# Nanobody variants against a Rhodobacterales thioesterase

A lone glutamate stands out on the helical face of this site on a Rhodobacterales thioesterase, where most other residues are small or aromatic. Alongside runs a β-strand whose backbone is open to hydrogen bonding with the binder, a nanobody (VHH). All structures and binding outcomes described here are predictions, with no experimental measurements behind them.

Target sequence: MGETEMTRESVIDRLLARVPYVRWLGVTVDRRGDELTAVLPFSDKLIGNPVLPALHGGVTAAFLETTAVLGLLWATLDGRHGLPDGDEGLPRLPKTIDFTVDYLRSGTARDAYARARVVRLGRRYASVQVEAWQDSRDRPFAQANGHFLMPQG

Starting nanobody: ELQLVESGGGLVQAGGSLTVSCAASGFTSNIFAMGWSRQAPGKERELVAAIAREKTKAYADTVKGRFTISRDNAKNTLYLQMNSLKPEDTAMYYCAALVLYTGGDDLILSGYWGQGTQVTVSG

The two are predicted to dock like this:
Amino acid sequence: MGETEMTRESVIDRLLARVPYVRWLGVTVDRRGDELTAVLPFSDKLIGNPVLPALHGGVTAAFLETTAVLGLLWATLDGRHGLPDGDEGLPRLPKTIDFTVDYLRSGTARDAYARARVVRLGRRYASVQVEAWQDSRDRPFAQANGHFLMPQG
Amino acid sequence: ELQLVESGGGLVQAGGSLTVSCAASGFTSNIFAMGWSRQAPGKERELVAAIAREKTKAYADTVKGRFTISRDNAKNTLYLQMNSLKPEDTAMYYCAALVLYTGGDDLILSGYWGQGTQVTVSG
Repeated sequence: MGETEMTRESVIDRLLARVPYVRWLGVTVDRRGDELTAVLPFSDKLIGNPVLPALHGGVTAAFLETTAVLGLLWATLDGRHGLPDGDEGLPRLPKTIDFTVDYLRSGTARDAYARARVVRLGRRYASVQVEAWQDSRDRPFAQANGHFLMPQG
Repeated sequence: ELQLVESGGGLVQAGGSLTVSCAASGFTSNIFAMGWSRQAPGKERELVAAIAREKTKAYADTVKGRFTISRDNAKNTLYLQMNSLKPEDTAMYYCAALVLYTGGDDLILSGYWGQGTQVTVSG
């Protein structure tokens, strides 16, 4: 079995460093075996309602979408069934068809965590669910589901 | 400078419908996210709905299924279609935008708010 040009770990690292809005968010990952937890480290720049304070809604939505893409990459690149090459040392990324986020409660001025669950992964289309939490995974502040167009080689 | 102007608010009976609009002008090509928040008298401002990166839509549980957010990129206008309105939906509705600039090697995100449009739902 030949070596691939990209490992899933290196692709994740490059996405986090090279996609401008993801880099601005400051998203990191905590990788433990086959589980991937996305982390949004808190920074004052992320606050949308300074009175509460509360995370900006657009930041929360982008974090969950980013987490969905990370989960798809993690699932897709695992078994040497890669994605076609793209630009800047990244594969061609899944494209969002639609993605709907439910704000269950305000995100507070603390680190946020999220995990994706890939519900369906076909040749052309994928379906992903995401939950985001701060204190306890049992009490998410946002959740999402959506569909992605998988790149074709 | 990005400027946001809301319109379309008014008085409507419970169960009715209303669309509020937010026109964006200025540097609109770098808008990362847009959305709606609302504030009723004596209450904290709350998120209602947002669009991020064109295709990601978000809604508060209290409006899910009743409100629809959309954006017309050609007109740089954000819409909130509000159906099945309740007296609890009475509030000042604020349009918001996040804009991501490149400043040299730095990425800069700036938040913008409109002045609001009043929605009043009578029972």

Residues are numbered sequentially along each chain, without an antibody numbering scheme. Each step makes one mutation in the current lead, the best design so far, and compares the variant with that lead.

## 1. L98N

The CDR3 mutation L98N is predicted to make the nanobody bind more weakly. The leucine rests against target H56, whereas the asparagine variant cannot be placed on the target with confidence. A polar amide is probably a poor substitute for a hydrocarbon surface against the histidine. The starting design remains the lead.

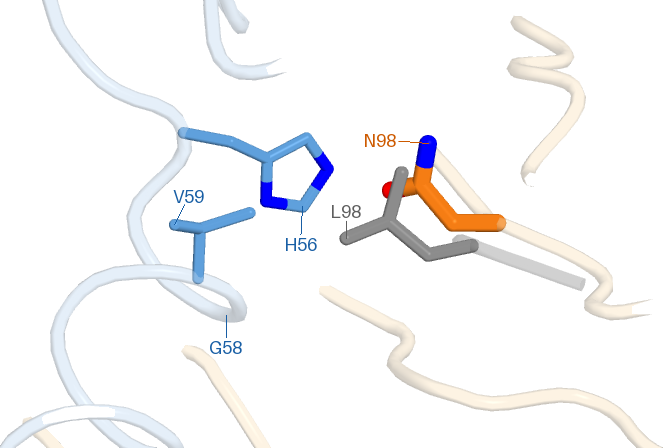
L98N beside target H56, G58 and V59, with the old side chain in gray, the new one in orange and target residues in blue. Here and below, any dashes link polar atoms that lie close in one sampled model; the discussion ignores those that don't recur across predictions.

## 2. A50Y

With A50Y in CDR2, predicted binding is much stronger. Alanine only grazes target Y103, but tyrosine lies against that residue as well as H56, G57 and G58. Binder L100 also gains contact with target P20. Glycines leave their backbone exposed, so the ring likely gains by covering a flat surface that alanine cannot reach. This variant becomes the current lead.

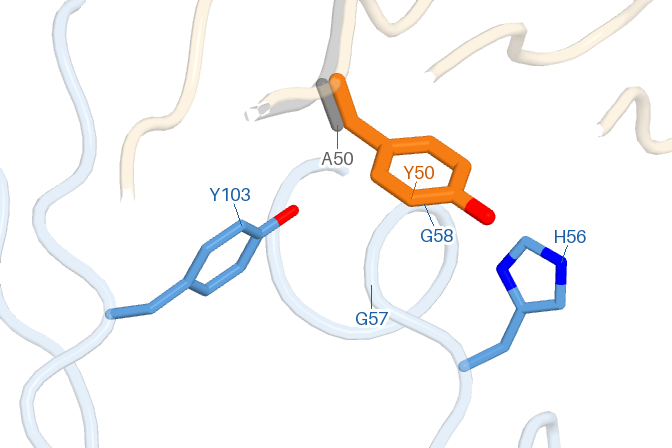
A50Y with target H56, G57, G58 and Y103.

## 3. A58H

A58H, also in CDR2, is far inferior by the score and is not kept. The alanine methyl sits against target V101 and Y103, while its binder neighbors K57 and Y59 form backbone hydrogen bonds with the target strand. Histidine yields no reliable binding arrangement, which suggests that a ring does not fit where the chains run so close.

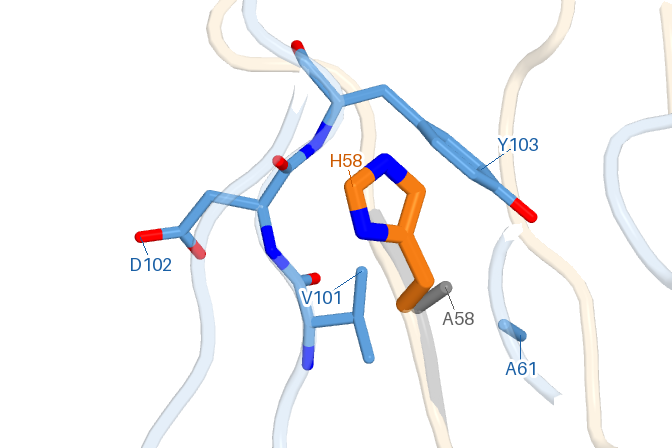
A58H laid onto the earlier design's pose, with target A61, V101, D102 and Y103.

## 4. R53Y

The CDR2 variant R53Y is predicted to bind much worse than the current lead. Arginine forms a salt bridge with target E65 and a hydrogen bond to Y21, and lies against both. With tyrosine, the placement of the nanobody becomes uncertain. Losing the positive charge beside the glutamate plausibly contributes, and R53 stays.

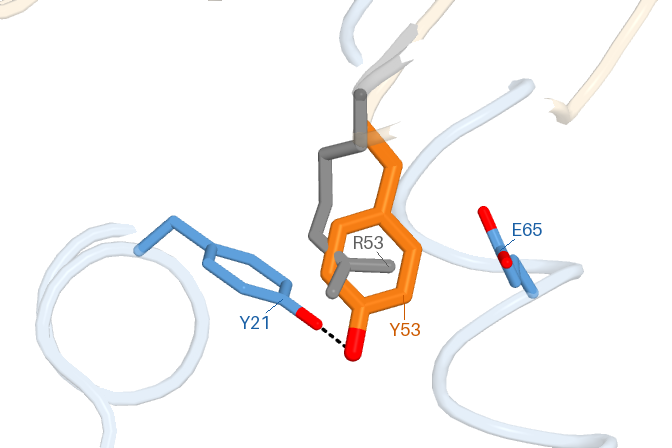
R53Y with target Y21 and E65.

## 5. Y50R

Predicted binding is far weaker after Y50R, so the lead keeps its tyrosine. That ring covers target H56, G57, G58 and Y103, and no dependable complex emerges with arginine in its place. A flexible, charged side chain may be costly to bury on a patch with no acidic partner.

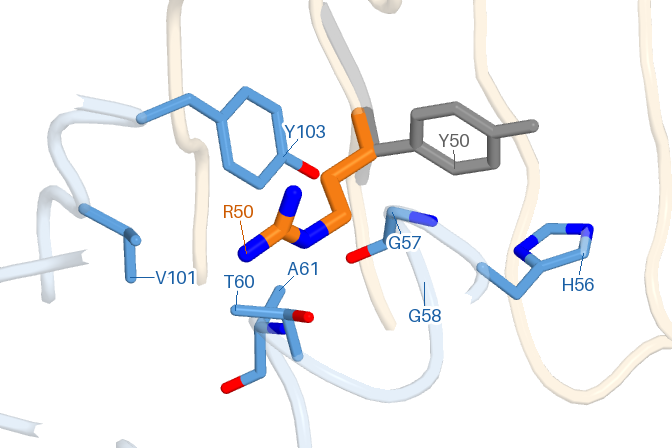
Y50R laid onto the earlier design's pose, with target H56, G57, G58, A61 and Y103 among the residues drawn.

## 6. A58K

The A58K variant is predicted to bind much more weakly and is set aside. Alanine fits against target V101 and Y103, but lysine leaves the binding geometry unresolved. Since a flexible chain fares poorly just as the histidine ring does, limited room is the likely common cause.

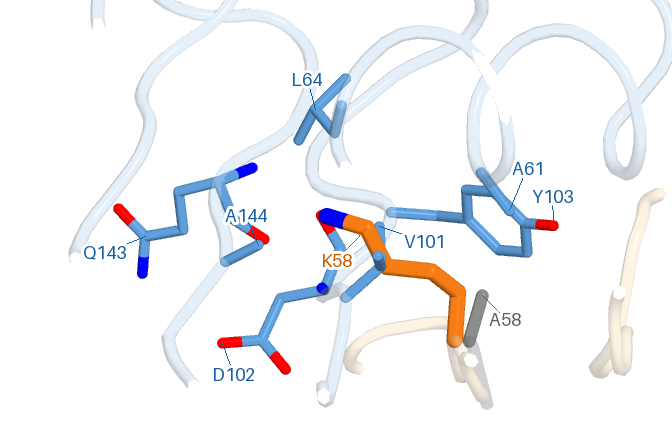
A58K laid onto the earlier design's pose, with target residues including V101, D102 and Y103.

## 7. Y50G

Y50G is inferior by the score, and the lead is unchanged. Glycine keeps none of the tyrosine's contacts with target H56, G57, G58 and Y103. Binder E44 also loses contact with target L52, as does binder L98 with target G58. Removing the ring probably leaves a gap and loosens the surrounding interface.

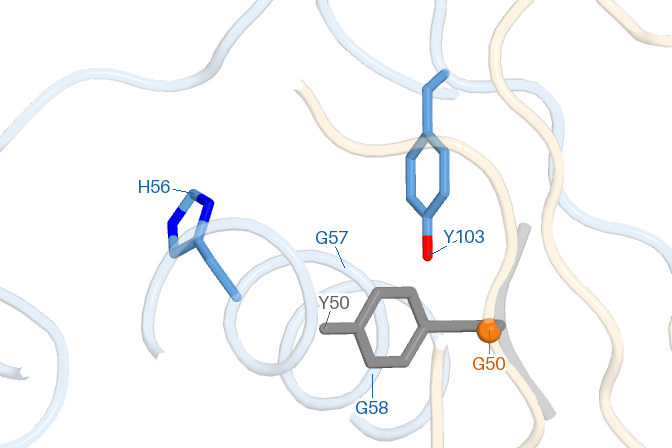
Y50G with target H56, G57, G58 and Y103.

## 8. Y50Q

With Y50Q, the nanobody is predicted to bind far worse, and Y50 is again retained. The variant has no well-defined position on the target. Glutamine has some of tyrosine's reach, but its polar amide presumably cannot replace a broad ring against the target glycines and Y103.

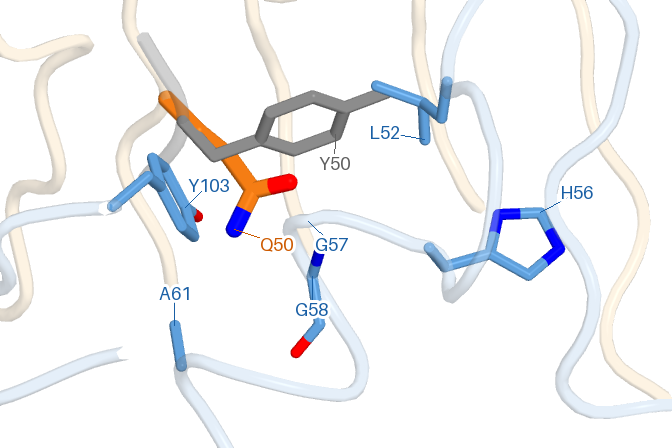
Y50Q with target L52, H56, G57, G58, A61 and Y103.

## 9. L109M

The CDR3 variant L109M is predicted to bind more tightly. Leucine and methionine both rest on target W24, so the contacts alone do not explain the gain. The unbranched, sulfur-containing chain may adapt better to the indole ring. The current lead now carries A50Y and L109M.

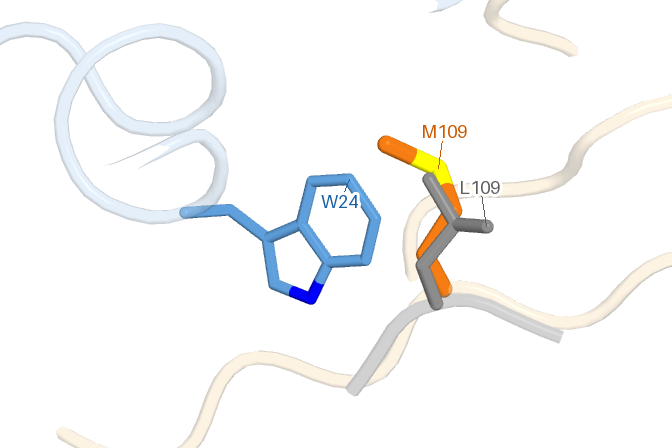
L109M with target W24.

## 10. Y50A

The reversion Y50A is far inferior by the score and is not adopted. Contact with target H56, G57, G58 and Y103 shrinks to a glancing touch on Y103. This mirrors step 2 and indicates that the ring still matters with M109 present. The contacts do not show why the penalty is larger than that of glycine in the previous lead.

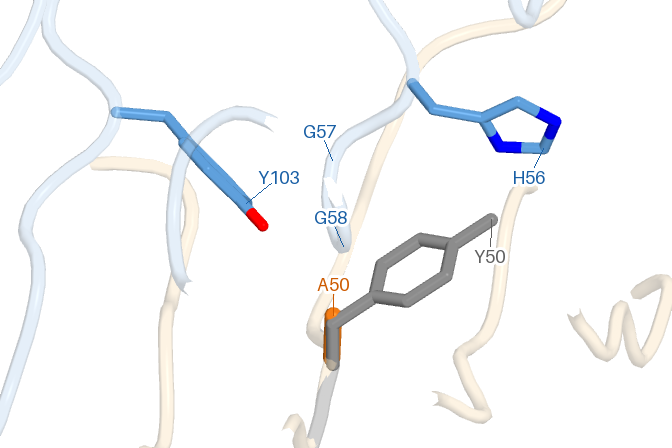
Y50A with target H56, G57, G58 and Y103.

## 11. R53F

Predicted binding is weaker with R53F, so arginine remains. Phenylalanine lies against target Y21, A62 and E65 but forms neither the salt bridge to E65 nor the hydrogen bond to Y21. Binder T56 also loses contact with target A61. Nonpolar contact apparently does not make up for these losses, though it is unclear why the similar tyrosine costs more in step 4.

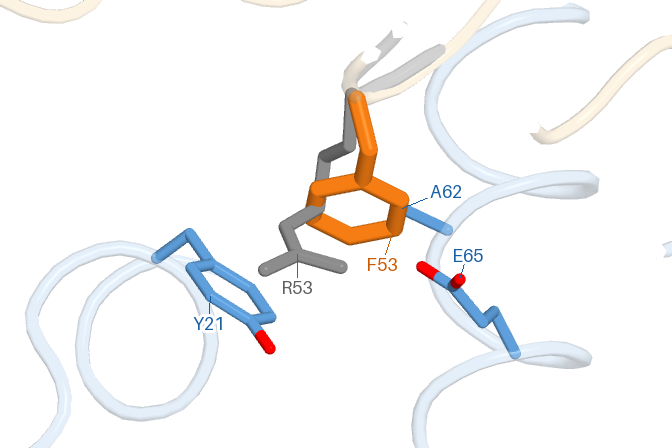
R53F with target Y21, A62 and E65.

## 12. F32W

The CDR1 variant F32W is predicted to bind much more weakly and is dropped. Both side chains contact target Y21 and A62, which leaves the large penalty unexplained. One possibility is that the bulkier indole fits awkwardly in a space suited to a phenyl ring.

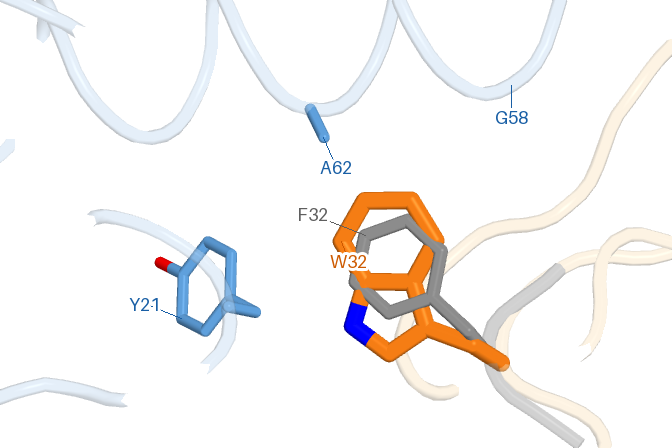
F32W with target Y21, G58 and A62.

## 13. A52V

A52V in CDR2 is superior by the score. Alanine scarcely reaches target G58, A61 and A62, whereas valine settles against them. Better filling of the space over these small helical residues seems to outweigh two losses: the hydrogen bond from binder R53 to target Y21, and the contact of binder T56 with target A61. A52V joins A50Y and L109M in the current lead.

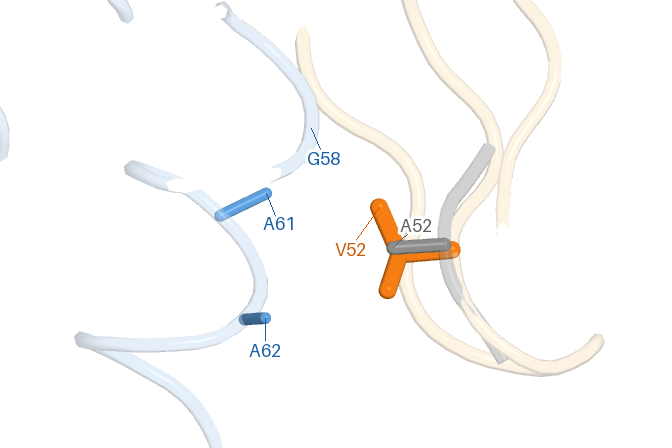
A52V with target G58, A61 and A62.

## 14. R53A

The R53A variant is predicted to bind worse and is not carried forward. Arginine in this lead still lies against target Y21 and pairs with E65, while alanine makes no lasting contact. Every replacement tried here removes the positive charge and lowers predicted binding, which points to a contribution from the salt bridge.

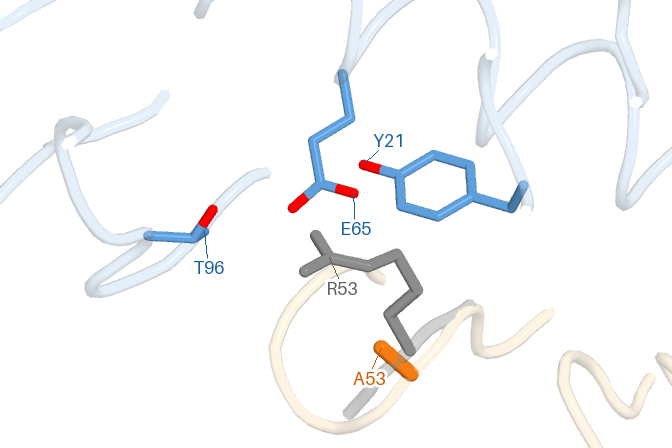
R53A with target Y21, E65 and T96.

## 15. V52I

With V52I, predicted binding is weaker, and valine is kept. Isoleucine contacts the same target residues, G58, A61 and A62, but binder K55 loses its backbone hydrogen bond with target F99. The extra carbon may overfill the space and nudge CDR2 away from the target strand.

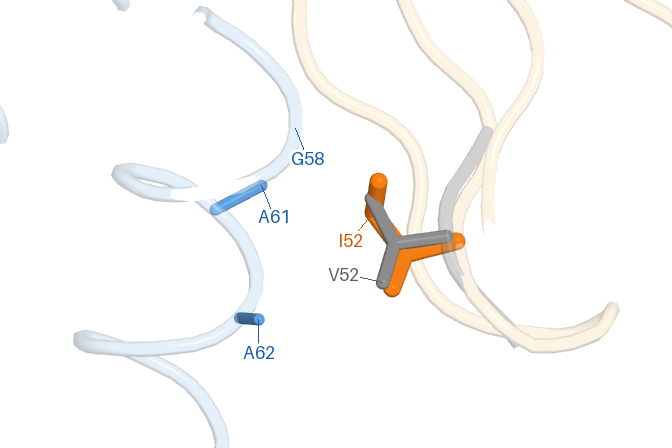
V52I with target G58, A61 and A62.

## The resulting design and its interface

The best design of the series is the lead from step 13, carrying A50Y, A52V and L109M. It is predicted to bind far more tightly than the starting nanobody, and its interface is modelled with confidence.

Final sequence: ELQLVESGGGLVQAGGSLTVSCAASGFTSNIFAMGWSRQAPGKERELVAYIVREKTKAYADTVKGRFTISRDNAKNTLYLQMNSLKPEDTAMYYCAALVLYTGGDDLIMSGYWGQGTQVTVSG

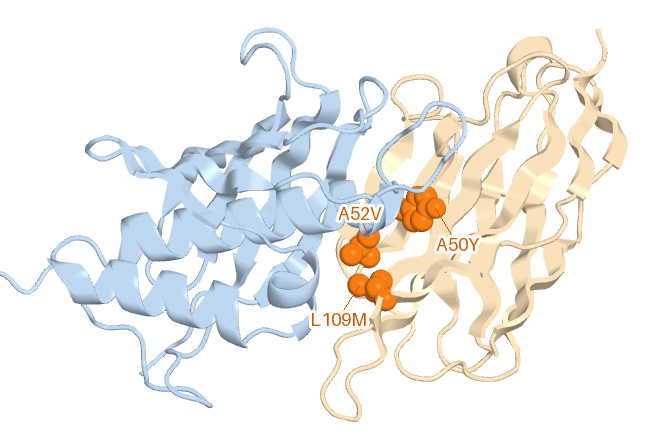
The whole final complex, with the target in pale blue, the binder in pale orange and the side chains that differ from the start as orange spheres.

The predictions favor a binder that pairs with the target strand and closely covers the neighboring helix. Binder K55, K57, Y59 and D61 form backbone hydrogen bonds along target F99, V101 and Y103, and binder K64 adds a salt bridge to target D102, although no step tests these binder positions. Within this stretch, position 58 favors a small alanine over histidine or lysine.

On the helical face, the preferred binder residues are tyrosine at 50, spanning the target glycines and Y103, valine at 52 over target G58, A61 and A62, and positively charged arginine at 53 beside target E65. Hydrophobic side chains complete the interface: binder F32 on target Y21, L98 on target H56, and L100, L107 and M109 across target P20, Y21 and W24.

The predictions disfavor small or nonaromatic polar replacements at 50, loss of the charge at 53 and asparagine at 98. They also disfavor added bulk where the fit already appears close, as with tryptophan at 32, isoleucine at 52 or a large side chain at 58.